The target is spermine/spermidine acetyltransferase from Bacillota.

Target sequence: MIHLEQVTKDNWKRAIFVTSDIKDKYPLIENWVMSAAFSIVQSVYETEWDYRIIMDDNHVIGGVLYGIWDYNGTKRYLLCRFVIDVNYQGKGLGQKALPIILRYMYEQYKCNDIYLTVEKSNSRAIHIYEKYGFIATGEVDEGEEVYVLRR

Starting minibinder sequence: MSEDDRRLIDEFLFEVSEALFRASGDRDRRRRRRLLRRIREFARVALRVARSDGDNDPESIRAEFRAFLAAPGSPRALRDLFVRILARRF

Predicted starting complex, target first:
């Protein structure tokens, strides 16, 4: 059963090893600035962000960072750094986790709108988000397309 | 964030931008800009850790950033830094 956990002293050592194993021209992105360890540290030191461990029963299968995004003076609730671990990919678990993550955000923030950003070239992620009901806003943030799910 | 923090981050990003330009020229500008944004986020968080905990000197963090630019495998040192930070907090 997929659910989210906060980072604790009992689970952080397992959580830091979550990785999508993405290879690109700059092979250090996942290991440096996109790593689960970095995201967890960020959530400890930047209170607008919450890191959640994605669990399937007692297995760590991924992680997500979500929080409050100051977009040009407007407060928005952002879902970001959503990763399914390489050992759990290709099984539809990201599609199952997405509505659960959204439910946690709705309950926590009492919000109506949830935002995300995504690379224009990531057609698979865009397809999943659009199928769930995310709509492009037409905005671009630091080279990524902005999408919103309105309730 | 303080003005000193912003200046240190800007200095580091200037060095990173120059190194990335030398390595690849002007190819793949969109990917390079996204990488620099993520490095800015990393530098901001790393400096907050250093200043709030007192365990990591900003110059030591700057040296680790430069080591990343100069040598393959440098991300192990940065990962180990994050593990040490988390071990202290938990």
């Amino acid at each position: 059963m997929i659910h989210l956990e906060q980072v604790t002293k009992d689970n952080w050592k397992r959580a830091i090893f979550v990785t999508s194993d993405i290879k690109d021209k700059y092979p250090l992105i996942e290991n440096w600035v996109m790593s689960a360890a970095f995201s967890i540290v960020q959530s400890v030191y930047e209170t607008e962000w919450d890191y959640r461990i994605i669990m399937d029963d007692n297995h760590v299968i991924g992680g997500v960072l979500y929080g409050i995004w100051d977009y040009n003076g407007t407060k928005r609730y952002l879902l970001c750094r959503f990763v399914i671990d390489v050992n759990y990919q290709g099984k539809g678990l990201g599609q199952k986790a997405l509505p659960i993550i959204l439910r946690y955000m709705y309950e926590q923030y009492k919000c109506n709108d949830i935002y995300l950003t995504v690379e224009k070239s990531n057609s698979r992620a865009i397809h999943i988000y659009e199928k769930y009901g995310f709509i492009a806003t037409g905005e671009v943030d630091e080279g990524e397309e902005v999408y919103v799910l309105r309730r | 964030m303080s003005e000193d923090d912003r200046r240190l981050i800007d200095e580091f990003l200037f060095e990173v931008s120059e190194a990335l330009f030398r390595a690849s020229g002007d190819r793949d500008r969109r990917r390079r800009r996204r990488l620099l944004r993520r490095i800015r986020e990393f530098a901001r968080v790393a400096l907050r850790v250093a200043r709030s905990d007192g365990d990591n000197d900003p110059e030591s963090i700057r040296a680790e950033f430069r080591a990343f630019l100069a040598a393959p495998g440098s991300p192990r040192a940065l990962r180990d830094l994050f593990v040490r930070i988390l071990a202290r907090r938990f």

All structures and binding outcomes here are model predictions, not experimental findings.

## Variant 1: R38Q

R38Q leaves predicted binding essentially unchanged. Arg38, in the binder's second helix, lies against the target's Val33 and Met34, close to the like charge of target Arg81. Glutamine removes that charge, keeps both contacts and also reaches target Glu30. None of this adds up to a gain, so the starting design remains the incumbent, the best design so far.

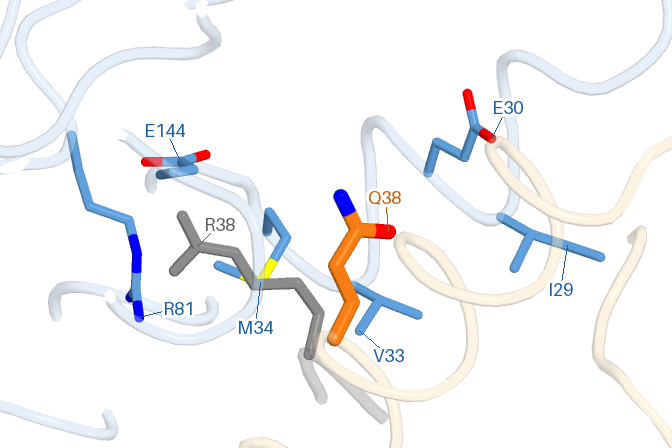
R38Q near target Glu30, Val33, Met34 and Arg81, with the old side chain in gray, the new one in orange and target residues in blue. The close-ups each come from a single predicted structure, whose polar contacts are dashed; the description keeps to bonds found in a majority of the models.

## Variant 2: L78K + F82D

With L78K + F82D, predicted binding is far weaker. Both positions lie in the binder's fourth helix, where Leu78 touches target Trp32 and Phe82 covers target Ala37, Phe38 and Val41. The model cannot place the variant reliably. Burying charges against this nonpolar surface is probably costly, though neither mutation can be blamed individually.

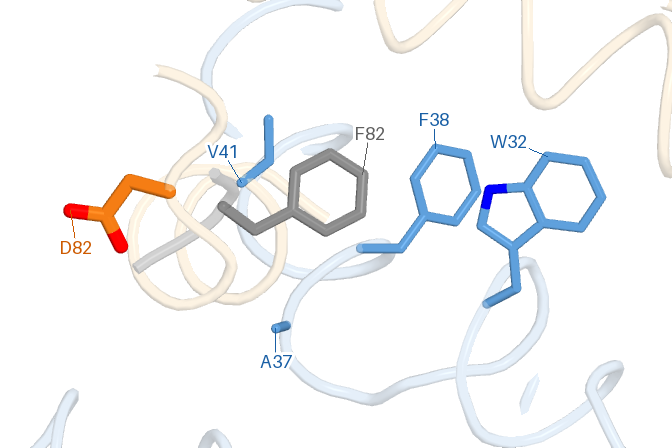
F82D, laid onto the incumbent's pose, with target Trp32, Ala37, Phe38 and Val41.

## Variant 3: R37K

R37K ranks about level with the incumbent. Arg37, in the binder's second helix, faces an acidic target loop, forming salt bridges with Asp141 and Glu144 and resting against Glu142. Lysine lets go of Glu144 but keeps the rest, so either positive side chain appears to serve.

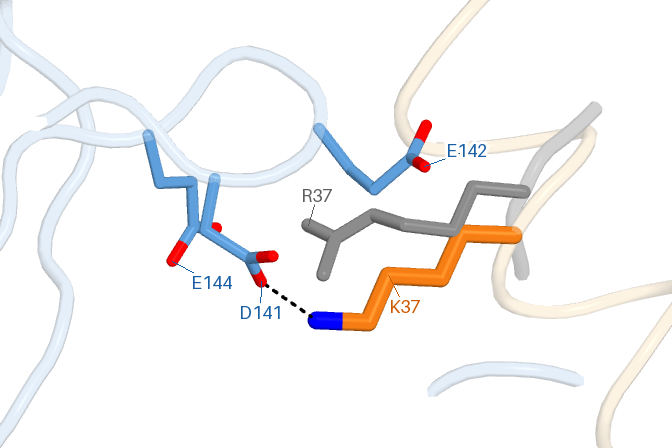
R37K beside target Asp141, Glu142 and Glu144.

## Variant 4: R48W

The calculation strongly disfavors R48W. Further along the second helix, binder Arg48 makes a salt bridge with target Glu46 and a hydrogen bond to the backbone of target Tyr45. Tryptophan yields no trustworthy binding geometry, plausibly because its bulky, uncharged ring is a poor substitute for a flexible cation.

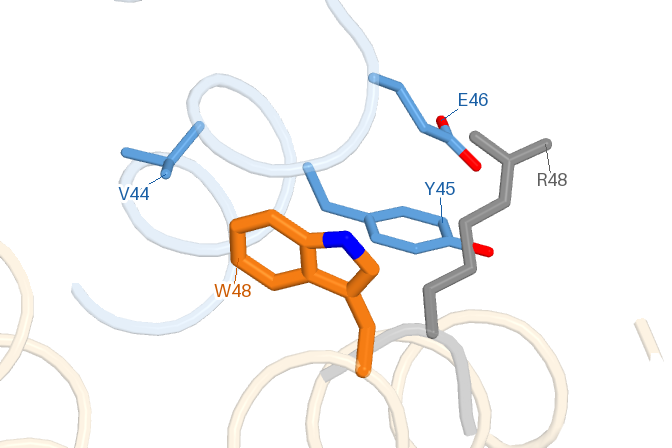
R48W with target Val44, Tyr45 and Glu46.

## Variant 5: L86N

L86N is a far poorer predicted binder. Leu86, in the binder's fourth helix, nestles among the target's Trp12, Ile40 and Val41. Asparagine has a similar size, but its amide needs hydrogen-bond partners that these greasy neighbors are poorly equipped to supply. That may be why the complex becomes uncertain.

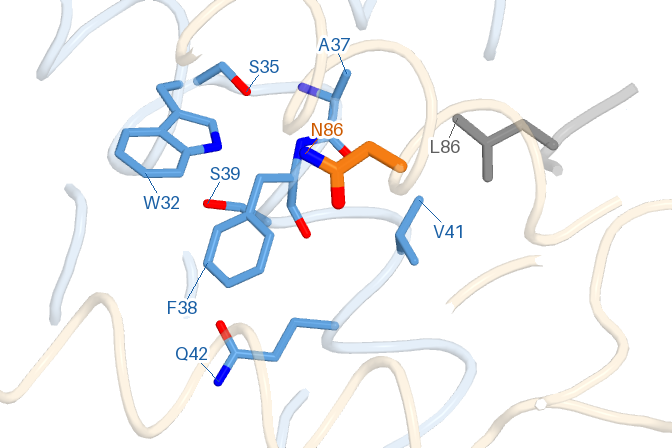
L86N, laid onto the incumbent's pose, with target residues including Ala37, Phe38 and Val41.

## Variant 6: R44D + V83P

R44D + V83P ranks much lower, with no dependable placement on the target. In the incumbent, binder Arg44 pairs with target Glu46, and binder Val83 touches target Trp12. Aspartate could turn attraction into repulsion, while proline could distort the fourth helix. Either or both may be responsible.

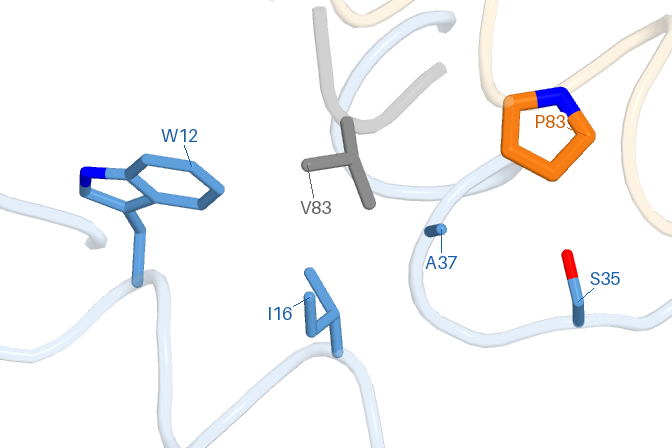
V83P, laid onto the incumbent's pose, with target Trp12, Ile16, Ser35 and Ala37.

## Variant 7: R48I

R48I is predicted to bind more weakly. Isoleucine touches target Tyr45 but gives up the arginine's backbone hydrogen bond and its salt bridge with target Glu46. Binder Arg30 also loses a hydrogen bond to target Gly143, and new contacts from the binder's Arg79 and Phe90 do not compensate. As with tryptophan, nonpolar contact seems unable to replace the charge.

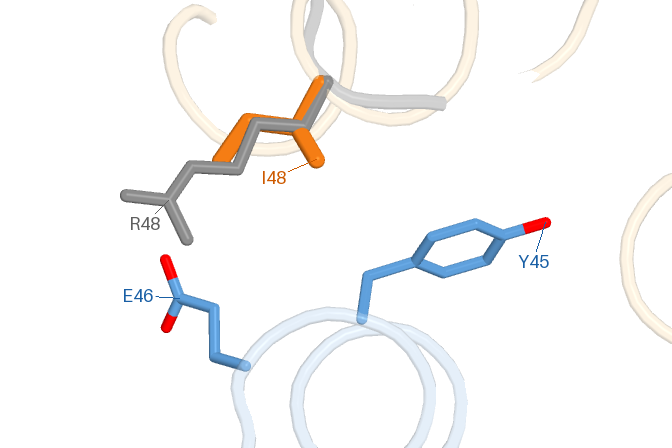
R48I next to target Tyr45 and Glu46.

## Variant 8: R44Q

Predicted binding is weaker with R44Q, and the binder's position becomes uncertain. Glutamine is polar and comfortable in a helix, but it cannot reproduce the salt bridge from binder Arg44 to target Glu46. Even without the aspartate and proline tried earlier, losing this positive charge appears costly.

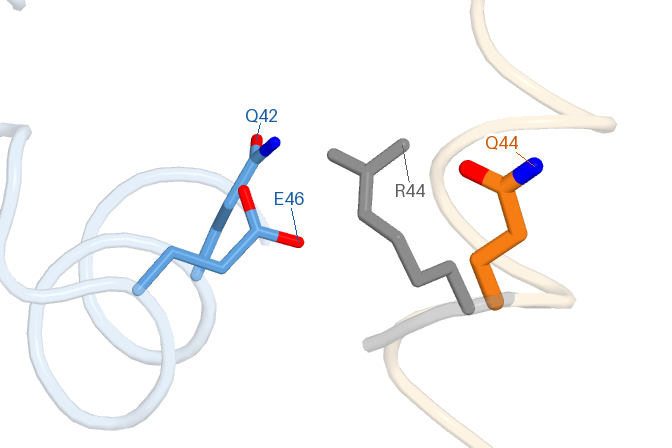
R44Q near target Gln42 and Glu46.

## Variant 9: R34H + L86I

R34H + L86I is disfavored by the calculation, which cannot settle on a reliable complex. Arg34, in the binder's second helix, bridges target Glu119 and Glu144, a job for which the shorter, mostly neutral histidine seems ill suited. Isoleucine keeps binder position 86 nonpolar but changes its shape beside target Trp12, Ile40 and Val41. The two effects cannot be separated.

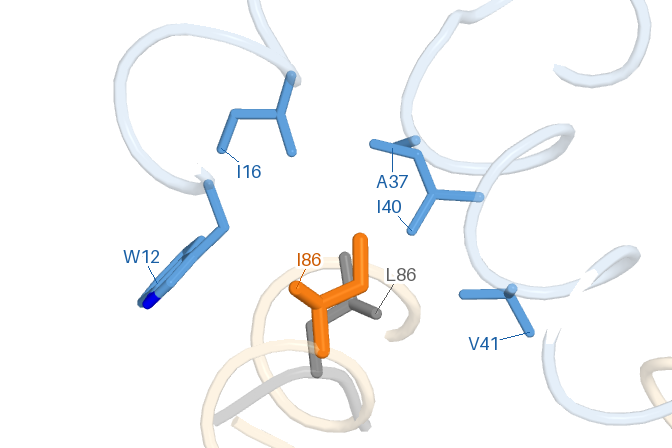
L86I among target Trp12, Ile16, Ala37, Ile40 and Val41.

## Variant 10: R38Y + S52Y

R38Y + S52Y makes no real difference to predicted binding. Binder Tyr38 keeps the contacts with target Val33 and Met34 without placing a charge near target Arg81. Binder Tyr52 meets target Tyr45, as the serine did. Elsewhere, binder Pro75 loses target Leu28, and binder Arg30 approaches the like-charged target Lys120. Gains and losses may cancel, and the starting design stays.

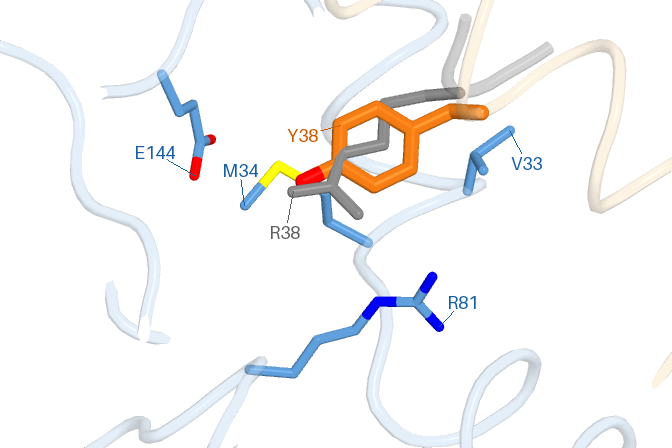
R38Y with target Val33, Met34, Arg81 and Glu144.

## Variant 11: R37K + L78V

R37K + L78V ranks higher and becomes the incumbent. Binder Lys37 again holds target Asp141 and Glu142, while the smaller Val78 preserves contact with target Trp32. The binder's Arg44 and Arg48 also settle against target Glu46 and Tyr45, respectively. Since R37K alone was neutral, the gain probably comes from the valine or from the pairing, though the local contacts do not show why.

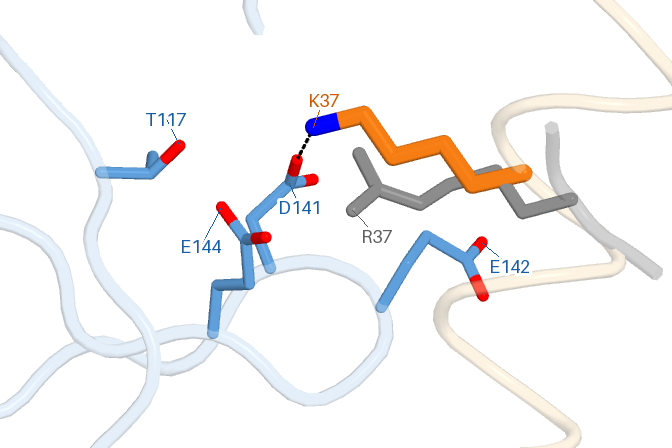
R37K with target Thr117, Asp141, Glu142 and Glu144.

## Variant 12: R38Y

On this new background, R38Y is predicted to bind more tightly and is carried forward. The incumbent's Arg38 has a salt bridge to target Glu144 but still sits near target Arg81. Tyrosine hydrogen-bonds to Glu144 instead and keeps the contacts with target Val33 and Met34, while binder Lys37 regains its own bridge to Glu144.

A neutral ring with a polar tip seems to suit this mix of nonpolar and charged neighbors. Variant 10 also had Tyr38, but with S52Y, a different background and no such hydrogen bond.

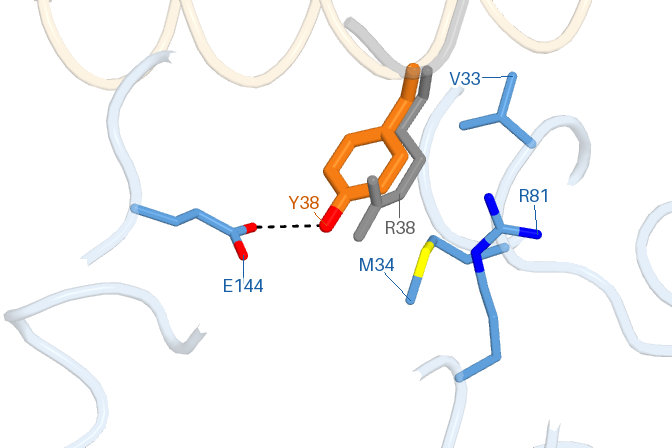
R38Y among target Val33, Met34, Arg81 and Glu144.

## Variant 13: E41Q

The calculation favors E41Q, which joins the incumbent. Glu41, in the binder's second helix, has a hydrogen bond to target Gln42 and a salt bridge to target Arg81. Glutamine hydrogen-bonds to both. A neutral amide may be cheaper to shield from water than a carboxylate, while still satisfying the same partners.

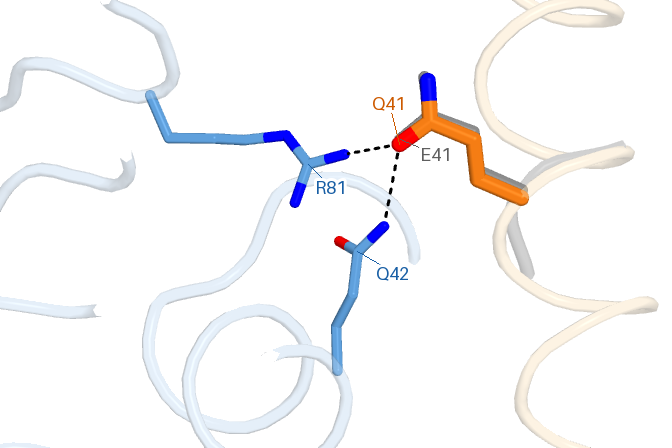
E41Q with target Gln42 and Arg81.

## Variant 14: Y38Q

Y38Q makes predicted binding much weaker. Glutamine still touches target Val33 and Met34, but loses the tyrosine's contact with target Arg81 and its hydrogen bond to target Glu144. Glutamine merely matched arginine in variant 1, so the drop probably reflects what the tyrosine adds in reach and surface.

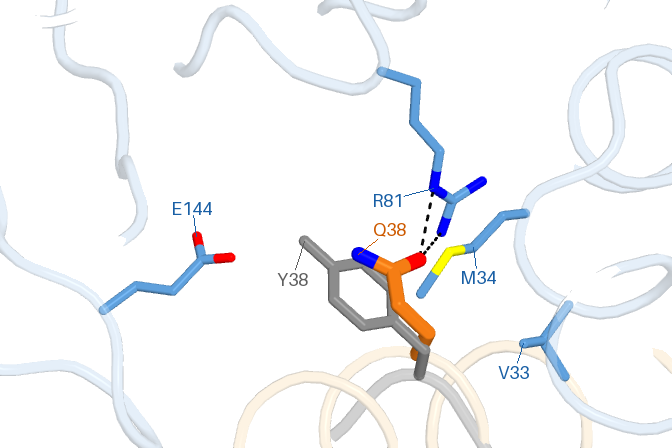
Y38Q beside target Val33, Met34, Arg81 and Glu144.

## Variant 15: R31Q + Y38Q

R31Q + Y38Q is a poorer predicted binder than the incumbent. In the second helix, binder position 31 trades a salt bridge with target Glu30 for contact with target Tyr26. Binder Gln38 again misses target Arg81 and Glu144, and binder Lys37 also loses Glu144. The drop is smaller than with Y38Q alone, for reasons the contacts leave unclear.

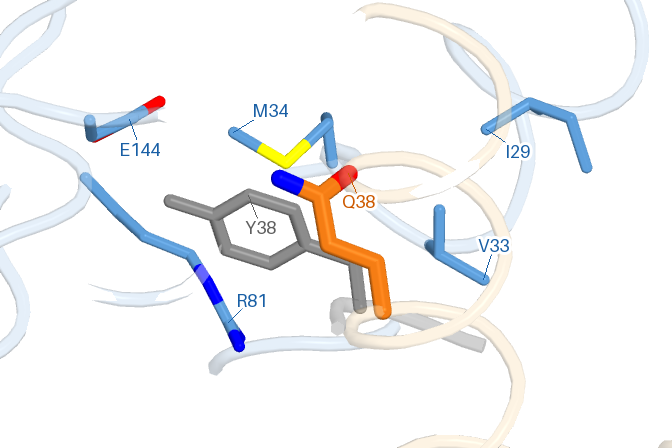
Y38Q with target Ile29, Val33, Met34, Arg81 and Glu144.

## Variant 16: R89T

R89T ranks about the same as the incumbent and is not kept. At the end of the binder's fourth helix, Arg89 leans on target Val44, and threonine does likewise. Neither the length nor the charge of arginine appears necessary here.

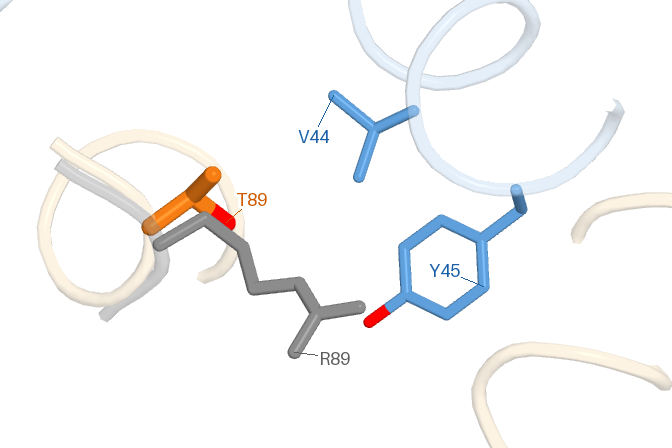
R89T near target Val44 and Tyr45.

## Variant 17: Q41L

Q41L ranks lower. Leucine gains contact with target Phe38 but cannot make the glutamine's hydrogen bonds to target Gln42 and Arg81. Nearby, the binder's Arg30, Arg31 and Arg34 each lose an interaction too. Together with E41Q, this suggests the site prefers a side chain that is uncharged yet polar.

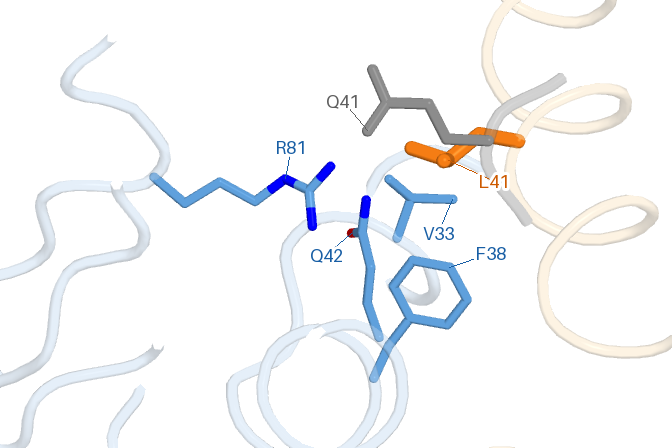
Q41L with target Val33, Phe38, Gln42 and Arg81.

## Variant 18: V45A

V45A is predicted to bind far more weakly. Val45, in the binder's second helix, fits between the target's Phe38, Gln42 and Glu46. Alanine retains Phe38 and makes a backbone hydrogen bond to Glu46, but loses the other packing. Binder Arg48 also loses its salt bridge to target Glu46, although binder Arg44 finds target Glu48. The valine's bulk probably both fills space and seats the helix.

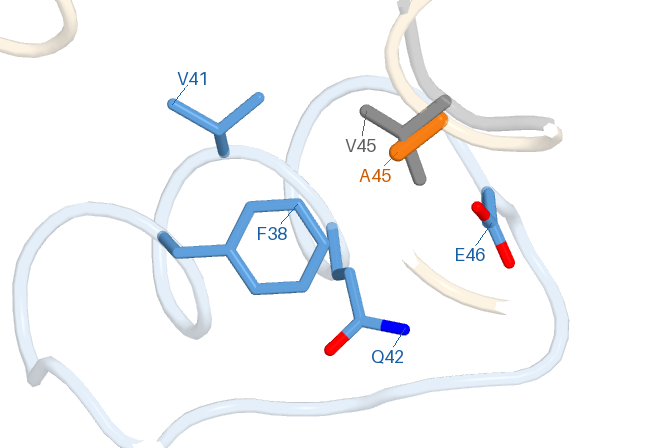
V45A among target Phe38, Val41, Gln42 and Glu46.

## What this target wants

The best design is variant 13, carrying R37K + R38Y + E41Q + L78V. It ranks far higher than the starting design, and its interface is predicted with confidence.

Final sequence: MSEDDRRLIDEFLFEVSEALFRASGDRDRRRRRRLLKYIRQFARVALRVARSDGDNDPESIRAEFRAFLAAPGSPRAVRDLFVRILARRF

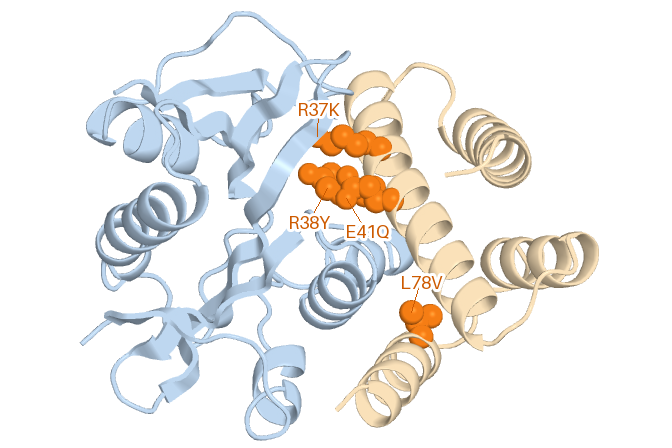
The final complex, with the target in pale blue, the binder in pale orange and the side chains that differ from the start as orange spheres.

The predictions favor nonpolar side chains along the binder's fourth helix: Val78 against target Trp32, Phe82 over target Ala37, Phe38 and Val41, and Leu86 beside target Trp12, Ile40 and Val41. In the second helix, position 45 needs more bulk than alanine offers.

They also favor positive charges facing the target's acidic patches. Binder Arg44 and Arg48 engage target Glu46, and each fares worse when replaced alone. Binder Arg34 and Lys37 engage the region around target Glu144, though the evidence for Arg34 comes only from a double mutation.

Near target Arg81, the calculation prefers neutral hydrogen-bonding side chains: tyrosine at binder position 38 and glutamine at 41. Position 89 is more forgiving. The predictions argue against putting polar or charged groups into the nonpolar face, shrinking Tyr38 or Val45, and trading the polar interactions at 41 or 48 for hydrophobic contact.